Editing an antibody Fv against the LytTR domain of LytR

The target is the HTH LytTR-type domain of the Staphylococcus aureus transcriptional regulatory protein LytR: LPVEIDDKIHMLKQQNIIGIGTHNGITTIHTTNHKYETTEPLNRYEKRLNPTYFIRIHRSYIINTKHIKEVQQWFNYTYMVILTNGVKMQVGRSFMKDFKASIGL

The starting Fv is: VH: QVQLVQSGAEVKKPGASVKVSCKAFGYTFTDSTVHWVRQAPGQGLEWVGWIIFDEDDTNYAQKFQGRVTMTRDTSISTAYMELSRLRSDDTAVYYCARIHLNDMEEIIWGQGTMVTVSS VL: DIQMTQSPSSVSASVGDRVTIACRASESVYYLLNWYQQRPGKAPQLLIYAASKLASGVPSRFSGSGSGTDFTLTINSLQPEDFATYYCQQIYSDTTTFGGGTKLEIK

A model of the two together, with the target as the first chain:
Amino acid sequence: LPVEIDDKIHMLKQQNIIGIGTHNGITTIHTTNHKYETTEPLNRYEKRLNPTYFIRIHRSYIINTKHIKEVQQWFNYTYMVILTNGVKMQVGRSFMKDFKASIGL
Amino acid sequence: QVQLVQSGAEVKKPGASVKVSCKAFGYTFTDSTVHWVRQAPGQGLEWVGWIIFDEDDTNYAQKFQGRVTMTRDTSISTAYMELSRLRSDDTAVYYCARIHLNDMEEIIWGQGTMVTVSS
Amino acid sequence: DIQMTQSPSSVSASVGDRVTIACRASESVYYLLNWYQQRPGKAPQLLIYAASKLASGVPSRFSGSGSGTDFTLTINSLQPEDFATYYCQQIYSDTTTFGGGTKLEIK
């Protein structure tokens, strides 16, 4: 996965990516050893990630299904995903059906 | 530090509408659900509805369906509740409350807005 | 909608007493239940979230327990500032209903 930061392109191994979240125009890529912050929209990364392992679970979140630690019942008939780095990402209401199918719930 | 500040008290006649605002300071409403809860004098808390701030998705209690509209303005971090065709039994303090989508402990209440409906 | 039944509706107790307030849901809400304290003339304040976890700044004399349909708020060694009305709320469903409240009065 190419990620541009400060005019350098970082080539991230997708297997090390835990999840990607966006807040207030900043996209954070969580990896097993470092986190990277960019201004690129989440949709750009969604198009480049392997859809076998990466799913969009919220307008703001993409997760690596191999890095799901736990799934908990959450507000308003949704789920909370806890990733292997401890980061929490809610499954959005409109993403629930596809999320359940992707993880066998 | 997040604070929720609501608009001031309102006195309305039956049949009118009221629009109550709830503005966040020191934080935005992103990643939040804003709930509206009312309390008639001497009564308990009654859930009116919620709006998911980022998605503009709403849900209302059945008794308010068709009379309440919840909206938001992301540019000024403000949520609104409008209640139409007011009746005297709509007299209550109206609270907004923010619940963070990812953290149950992050629940912040506004100070409340008294709405009085009288002839 | 999930009905939340709270009991008792009022309780009269002395400083130092142990008070227990019950909340029952008409169907499972898992652990997605909050408790609030509301003092007269004030907005409600979070006491307990996720059925059993103390909110920041809440004294340890408050505790919550239960899951599914049956929940309990306990106040050990009641203090004068604990005069208030207490509410439970389920936040599991799309219609996040409250219990009817329990008014706590000092004898």

The site centers on the target's Gln73, Trp74, Phe75, Asn76 and Tyr77, with Arg59, Met80, Gln90 and Arg93 also in contact. Antibody residues carry HC (heavy chain) or LC (light chain) and are numbered sequentially along each chain; unprefixed residues are the target's. All structures and outcomes here are computed, and none is measured. Each round edits the baseline, the best design so far, and only improvements are carried forward.

1. What does HC M104I/LC I91F/LC Y92F do? It is predicted to be very damaging. In the baseline, HC Met104 rests on Trp74 and Phe75, LC Ile91 on Phe75, and LC Tyr92 on Tyr77. The variant cannot be placed reliably, but since the new side chains are all hydrophobic, shape may be the problem.

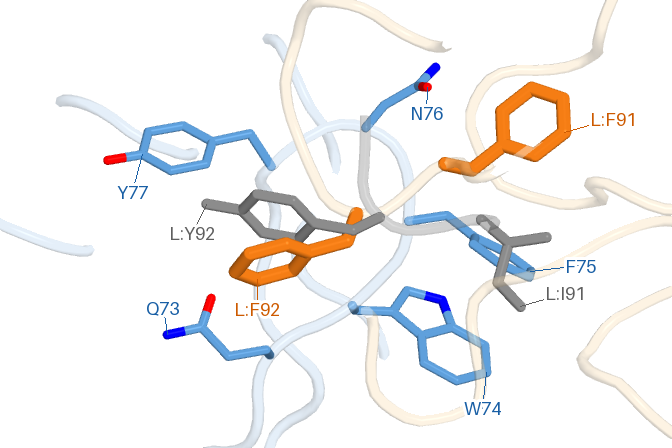
LC Y92F/LC I91F near Phe75, Asn76 and Tyr77, with old side chains gray, new ones orange and target residues blue. These views use one predicted model apiece and draw its polar contacts as dashes; the discussion ignores those that don't recur across predictions.

2. How does HC N102M/LC T96Y fare? It is predicted to bind worse. Methionine cannot reproduce the hydrogen bonds from HC Asn102 to Tyr61 and the Gln90 backbone, while tyrosine adds bulk where LC Thr96 grazes Asn76. With no dependable structure, either could be responsible.

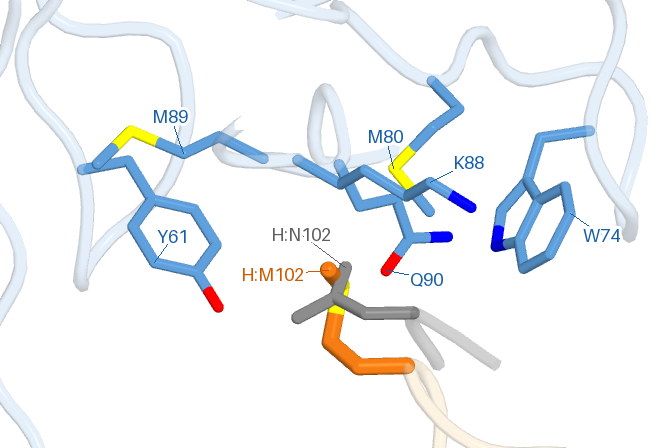
HC N102M beside Tyr61, Met80 and Gln90.

3. What follows from LC I91T/LC D94I? The pair is expected to hurt. It shrinks a hydrophobic partner of Phe75 and removes the charge that LC Asp94 offers Arg93. The new contacts are too uncertain to show which matters.

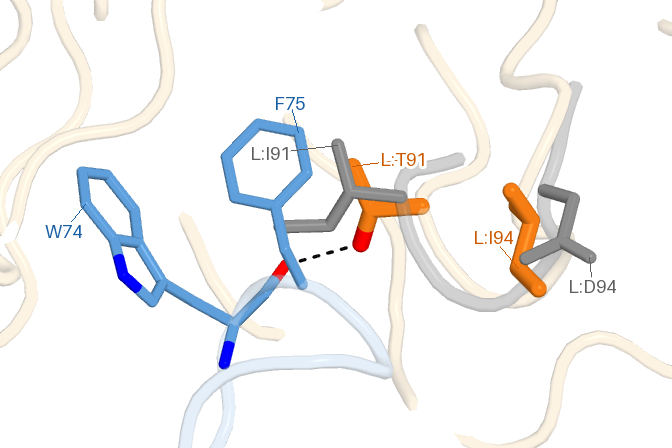
LC I91T/LC D94I with Trp74 and Phe75, the old binder overlaid on the new pose.

4. Does HC D54E/HC L101E change the prediction? Yes, it is predicted to bind better and becomes the baseline. HC Leu101 lies against Gln90; glutamate instead hydrogen-bonds to His58 and forms a salt bridge with Arg59, keeping the backbone bond to Trp74. HC Glu54 stays against Arg59 but loses a backbone bond to it, while HC Asp31 and HC Glu55 gain salt bridges there. Acidic groups plausibly suit this basic patch, though neither edit is tested alone.

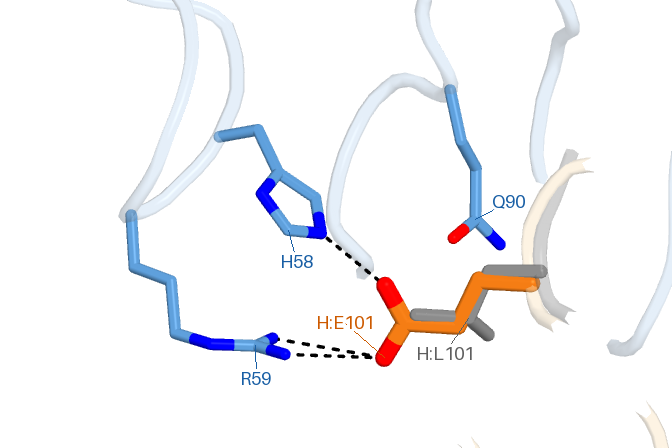
HC L101E with His58, Arg59 and Gln90.

5. What is the effect of HC N102S/LC Y31F? The calculation disfavors it. The short serine gives up the hydrogen bonds to Tyr61 and Gln90 and hardly reaches Met80. LC Phe31, lacking a hydroxyl, trades bonds to Gln72 and the Gln73 backbone for packing against Trp74, which apparently does not compensate.

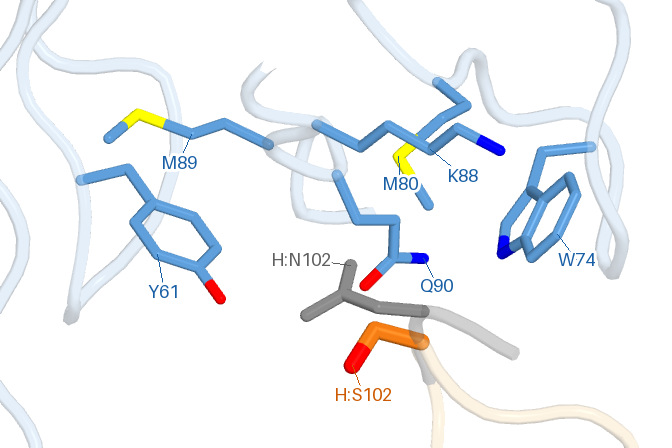
HC N102S near Tyr61, Met80 and Gln90.

6. How does HC I52Y/LC Y30H compare? It is predicted to bind far worse. HC Ile52 only brushes Arg59 and Arg93, and LC Tyr30 leans on Gln73. A tyrosine might crowd the arginines, but no trustworthy pose confirms this.

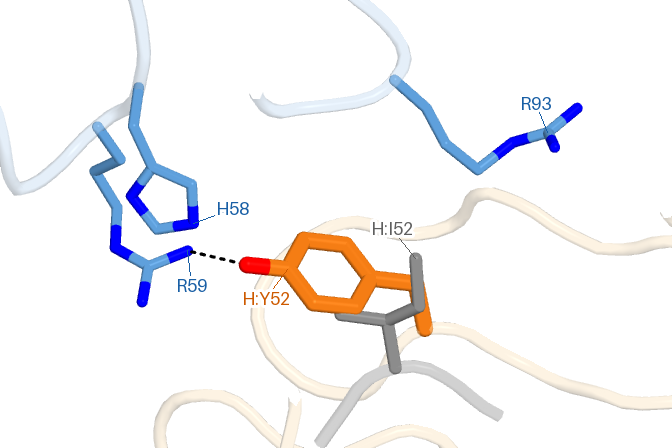
HC I52Y beside His58, Arg59 and Arg93.

7. What happens with LC L32T/LC Y92N/LC T96S? These edits are strongly disfavored by the calculation. Smaller polar residues replace LC Leu32, against Gln73 and Trp74, and LC Tyr92, against Tyr77, while LC Thr96 is trimmed near Asn76. Lost packing against aromatic rings is a plausible cause, although the new arrangement is unresolved.

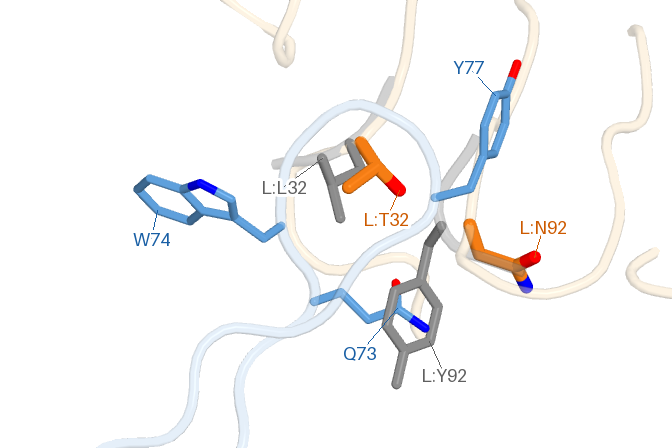
LC Y92N/LC L32T with Gln73, Trp74 and Tyr77, the old binder overlaid on the new pose.

8. Where does HC E55D/LC L32M/LC I91W lead? It is expected to hurt badly. The edits shorten an acid paired with Arg59, alter a neighbor of Trp74, and put a large indole where LC Ile91 meets Phe75. Crowding is possible, but the complex is too uncertain to tell.

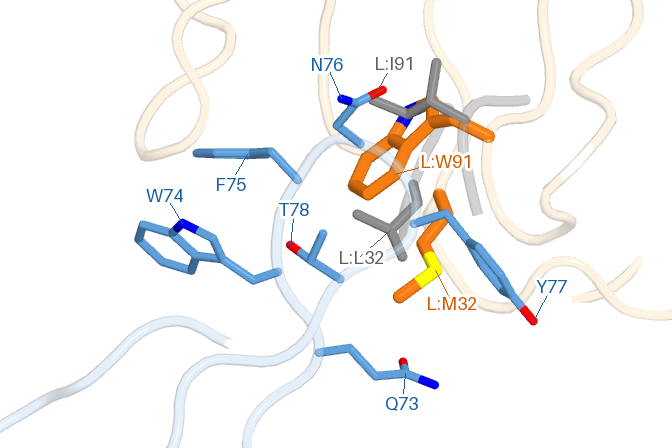
LC I91W/LC L32M with Trp74, Phe75 and Asn76, the old binder overlaid on the new pose.

9. What about HC N102F/HC D103W? The pair is predicted to be severely damaging. Large rings replace the hydrogen-bonding HC Asn102 and its neighbor HC Asp103, which skims Trp74. No reliable placement emerges, so excess bulk remains a guess.

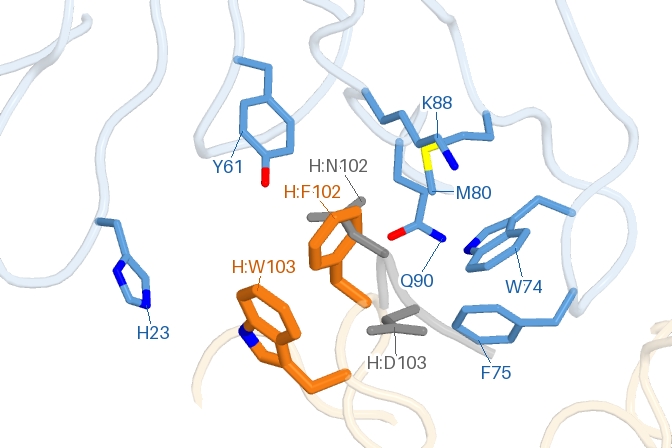
HC N102F/HC D103W near Tyr61, Trp74 and Met80.

10. Does HC T33Q/HC H100W make a difference? Hardly: it is predicted to be tolerated and is not kept. HC Gln33 turns a glancing contact with Asn76 into a hydrogen bond and packs against Phe75, while HC Trp100 stays peripheral, like the histidine. Arg59 gains a salt bridge with HC Glu54 but loses those with HC Asp31, HC Glu55 and HC Glu101, perhaps cancelling any benefit.

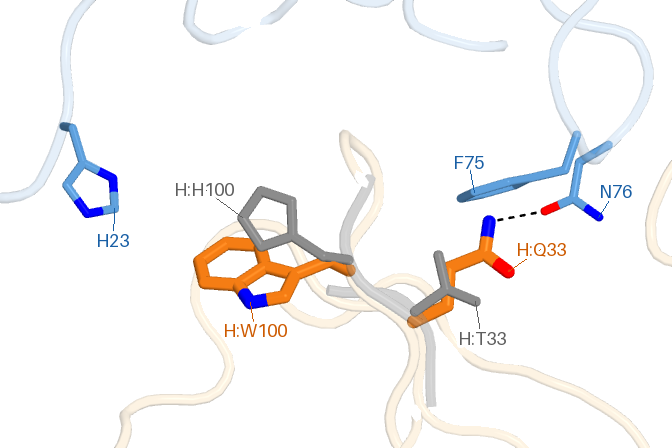
HC T33Q/HC H100W with His23, Phe75 and Asn76.

11. How does the design respond to HC M104F/LC L32D? It is predicted to bind much worse. Both original residues lie against Trp74. A rigid ring and a carboxylate could fit poorly there, though the variant's contacts cannot be established.

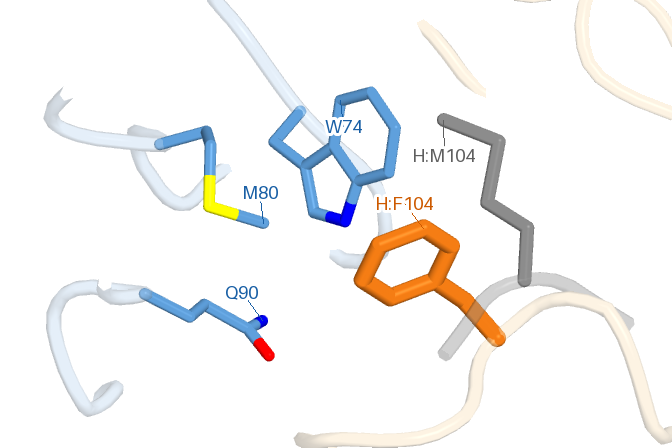
HC M104F with Trp74, Met80 and Gln90, the old binder overlaid on the new pose.

12. What comes of HC M104P/LC Y31N/LC I91Y? The calculation disfavors it heavily. HC Met104 and LC Ile91 both contact Phe75 in the baseline, and LC Tyr31 bonds to Gln72 and Gln73. There is no credible new pose, but every set that replaces LC Ile91 so far loses ground, suggesting a sensitive position.

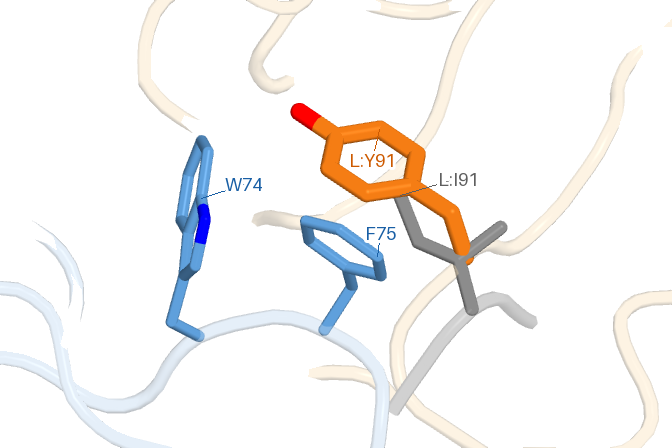
LC I91Y beside Trp74 and Phe75.

13. How does HC N102L/LC S93G turn out? It is predicted to be advantageous and becomes the baseline. HC Leu102 exchanges asparagine's hydrogen bonds for packing along Lys88, Met89 and Gln90. LC Gly93 gives up serine's contact with Tyr77 and makes a backbone bond to Asn76, as LC Ile91 loses its own. Leucine may fit this strand better than methionine, serine or phenylalanine, but glycine's flexibility could equally contribute.

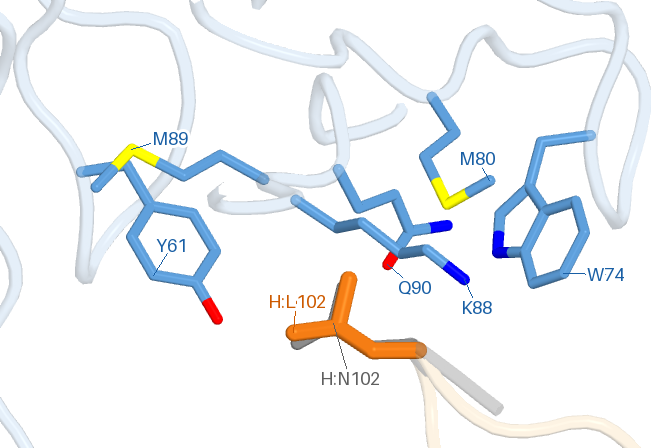
HC N102L with Lys88, Met89 and Gln90.

14. What does HC T30D/HC M104P bring? It is expected to hurt. Proline preserves methionine's packing against Trp74 and Phe75. HC Thr30 brushes His23, Asn24 and Arg59, whereas aspartate brushes only Asn24. The cost may lie elsewhere, as HC Asp31 loses its hydrogen bond to His23 and HC Trp50 its contact with Arg93.

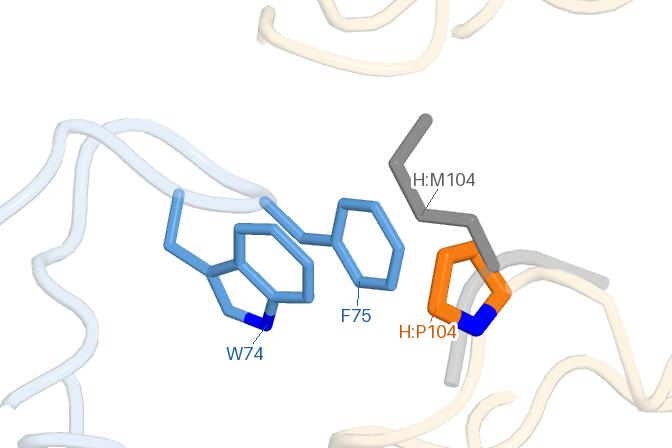
HC M104P beside Trp74 and Phe75.

15. Does LC Y30S/LC D94I shift the balance? No, it is predicted to bind about as well, and the baseline stays. LC Ser30 replaces ring packing against Gln73 with a hydrogen bond. LC Ile94 keeps the Tyr77 contact and lies along Arg93 without the salt bridge. That charge seems dispensable here, casting suspicion on LC I91T in round 3.

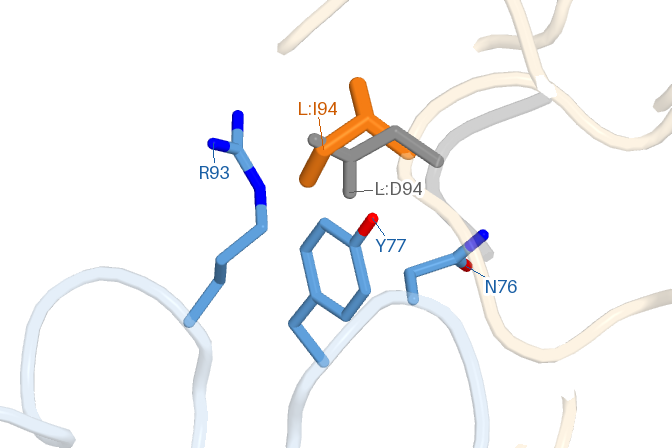
LC D94I with Asn76, Tyr77 and Arg93.

16. What results from HC M104P/LC Y31N/LC T96N? The set is slightly favored by the calculation and becomes the baseline. HC Pro104 still meets Trp74 and Phe75, while LC Asn31 loses tyrosine's bond to Gln72 and has no stable partner. LC Asn96 hydrogen-bonds to Asn76, which threonine only grazes, and LC Ile91 regains its backbone bond there, possibly explaining the small gain. Round 12 shares the first two edits, which points to LC I91Y as its problem, although the baselines differ.

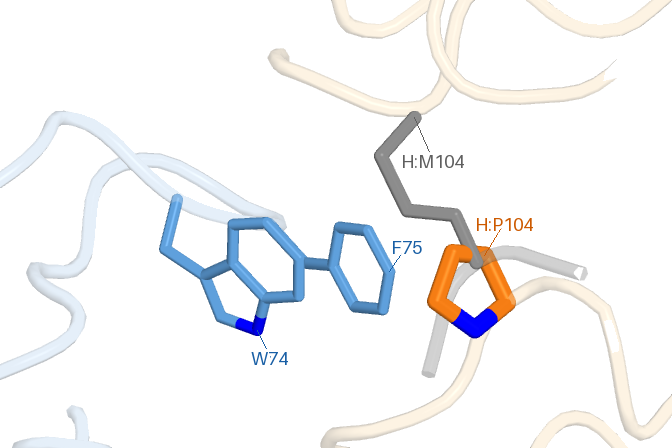
HC M104P with Trp74 and Phe75.

17. How does HC E101L/LC A55Q perform? It is predicted to be neutral and is not adopted. HC Leu101 loses the His58 hydrogen bond, keeps the backbone bond to Trp74 and settles against Phe75. Neither LC Ala55 nor LC Gln55 makes steady target contact. Added heavy-chain packing around Phe75 may offset the losses, which include the salt bridge from HC Asp57 to Arg93.

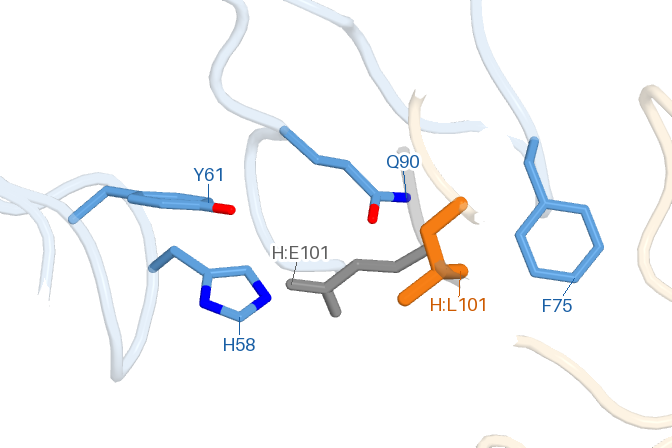
HC E101L near His58, Phe75 and Gln90.

The best design overall comes from round 16, carries HC D54E/HC L101E/HC N102L/HC M104P/LC Y31N/LC S93G/LC T96N, and is predicted to bind far better than the start, with moderate confidence in its modelled interface: VH: QVQLVQSGAEVKKPGASVKVSCKAFGYTFTDSTVHWVRQAPGQGLEWVGWIIFEEDDTNYAQKFQGRVTMTRDTSISTAYMELSRLRSDDTAVYYCARIHELDPEEIIWGQGTMVTVSS VL: DIQMTQSPSSVSASVGDRVTIACRASESVYNLLNWYQQRPGKAPQLLIYAASKLASGVPSRFSGSGSGTDFTLTINSLQPEDFATYYCQQIYGDTNTFGGGTKLEIK

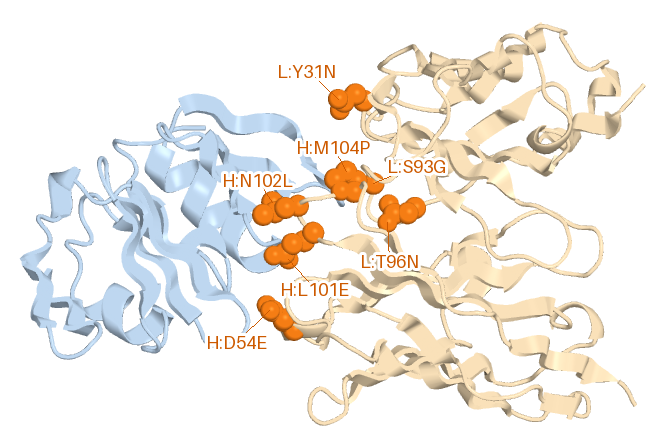
The final complex, with the target pale blue, the binder pale orange and side chains that differ from the start as orange spheres.

For this target, the predictions favor moderately sized hydrophobic side chains around Trp74 and Phe75, supplied by HC Pro104, LC Leu32 and LC Ile91, with LC Tyr92 against Tyr77. They favor hydrogen bonds to Asn76, from LC Asn96 and the backbone of LC Ile91 through LC Gly93, and a leucine, HC Leu102, against Met80 and the Lys88 to Gln90 strand.

Acidic residues serve the polar flank: HC Asp31 at His23, HC Glu101 at His58, HC Glu54 and HC Glu55 at Arg59, and HC Asp57 at Arg93, where HC Trp50 also packs. HC Glu101 and LC Asp94 can each give way to an aliphatic residue in the combinations tried.

The predictions disfavor sets that replace LC Ile91, make LC Leu32 polar, or put aromatic rings at HC positions 52, 102 or 104. Because every round combines edits, these preferences remain inferences.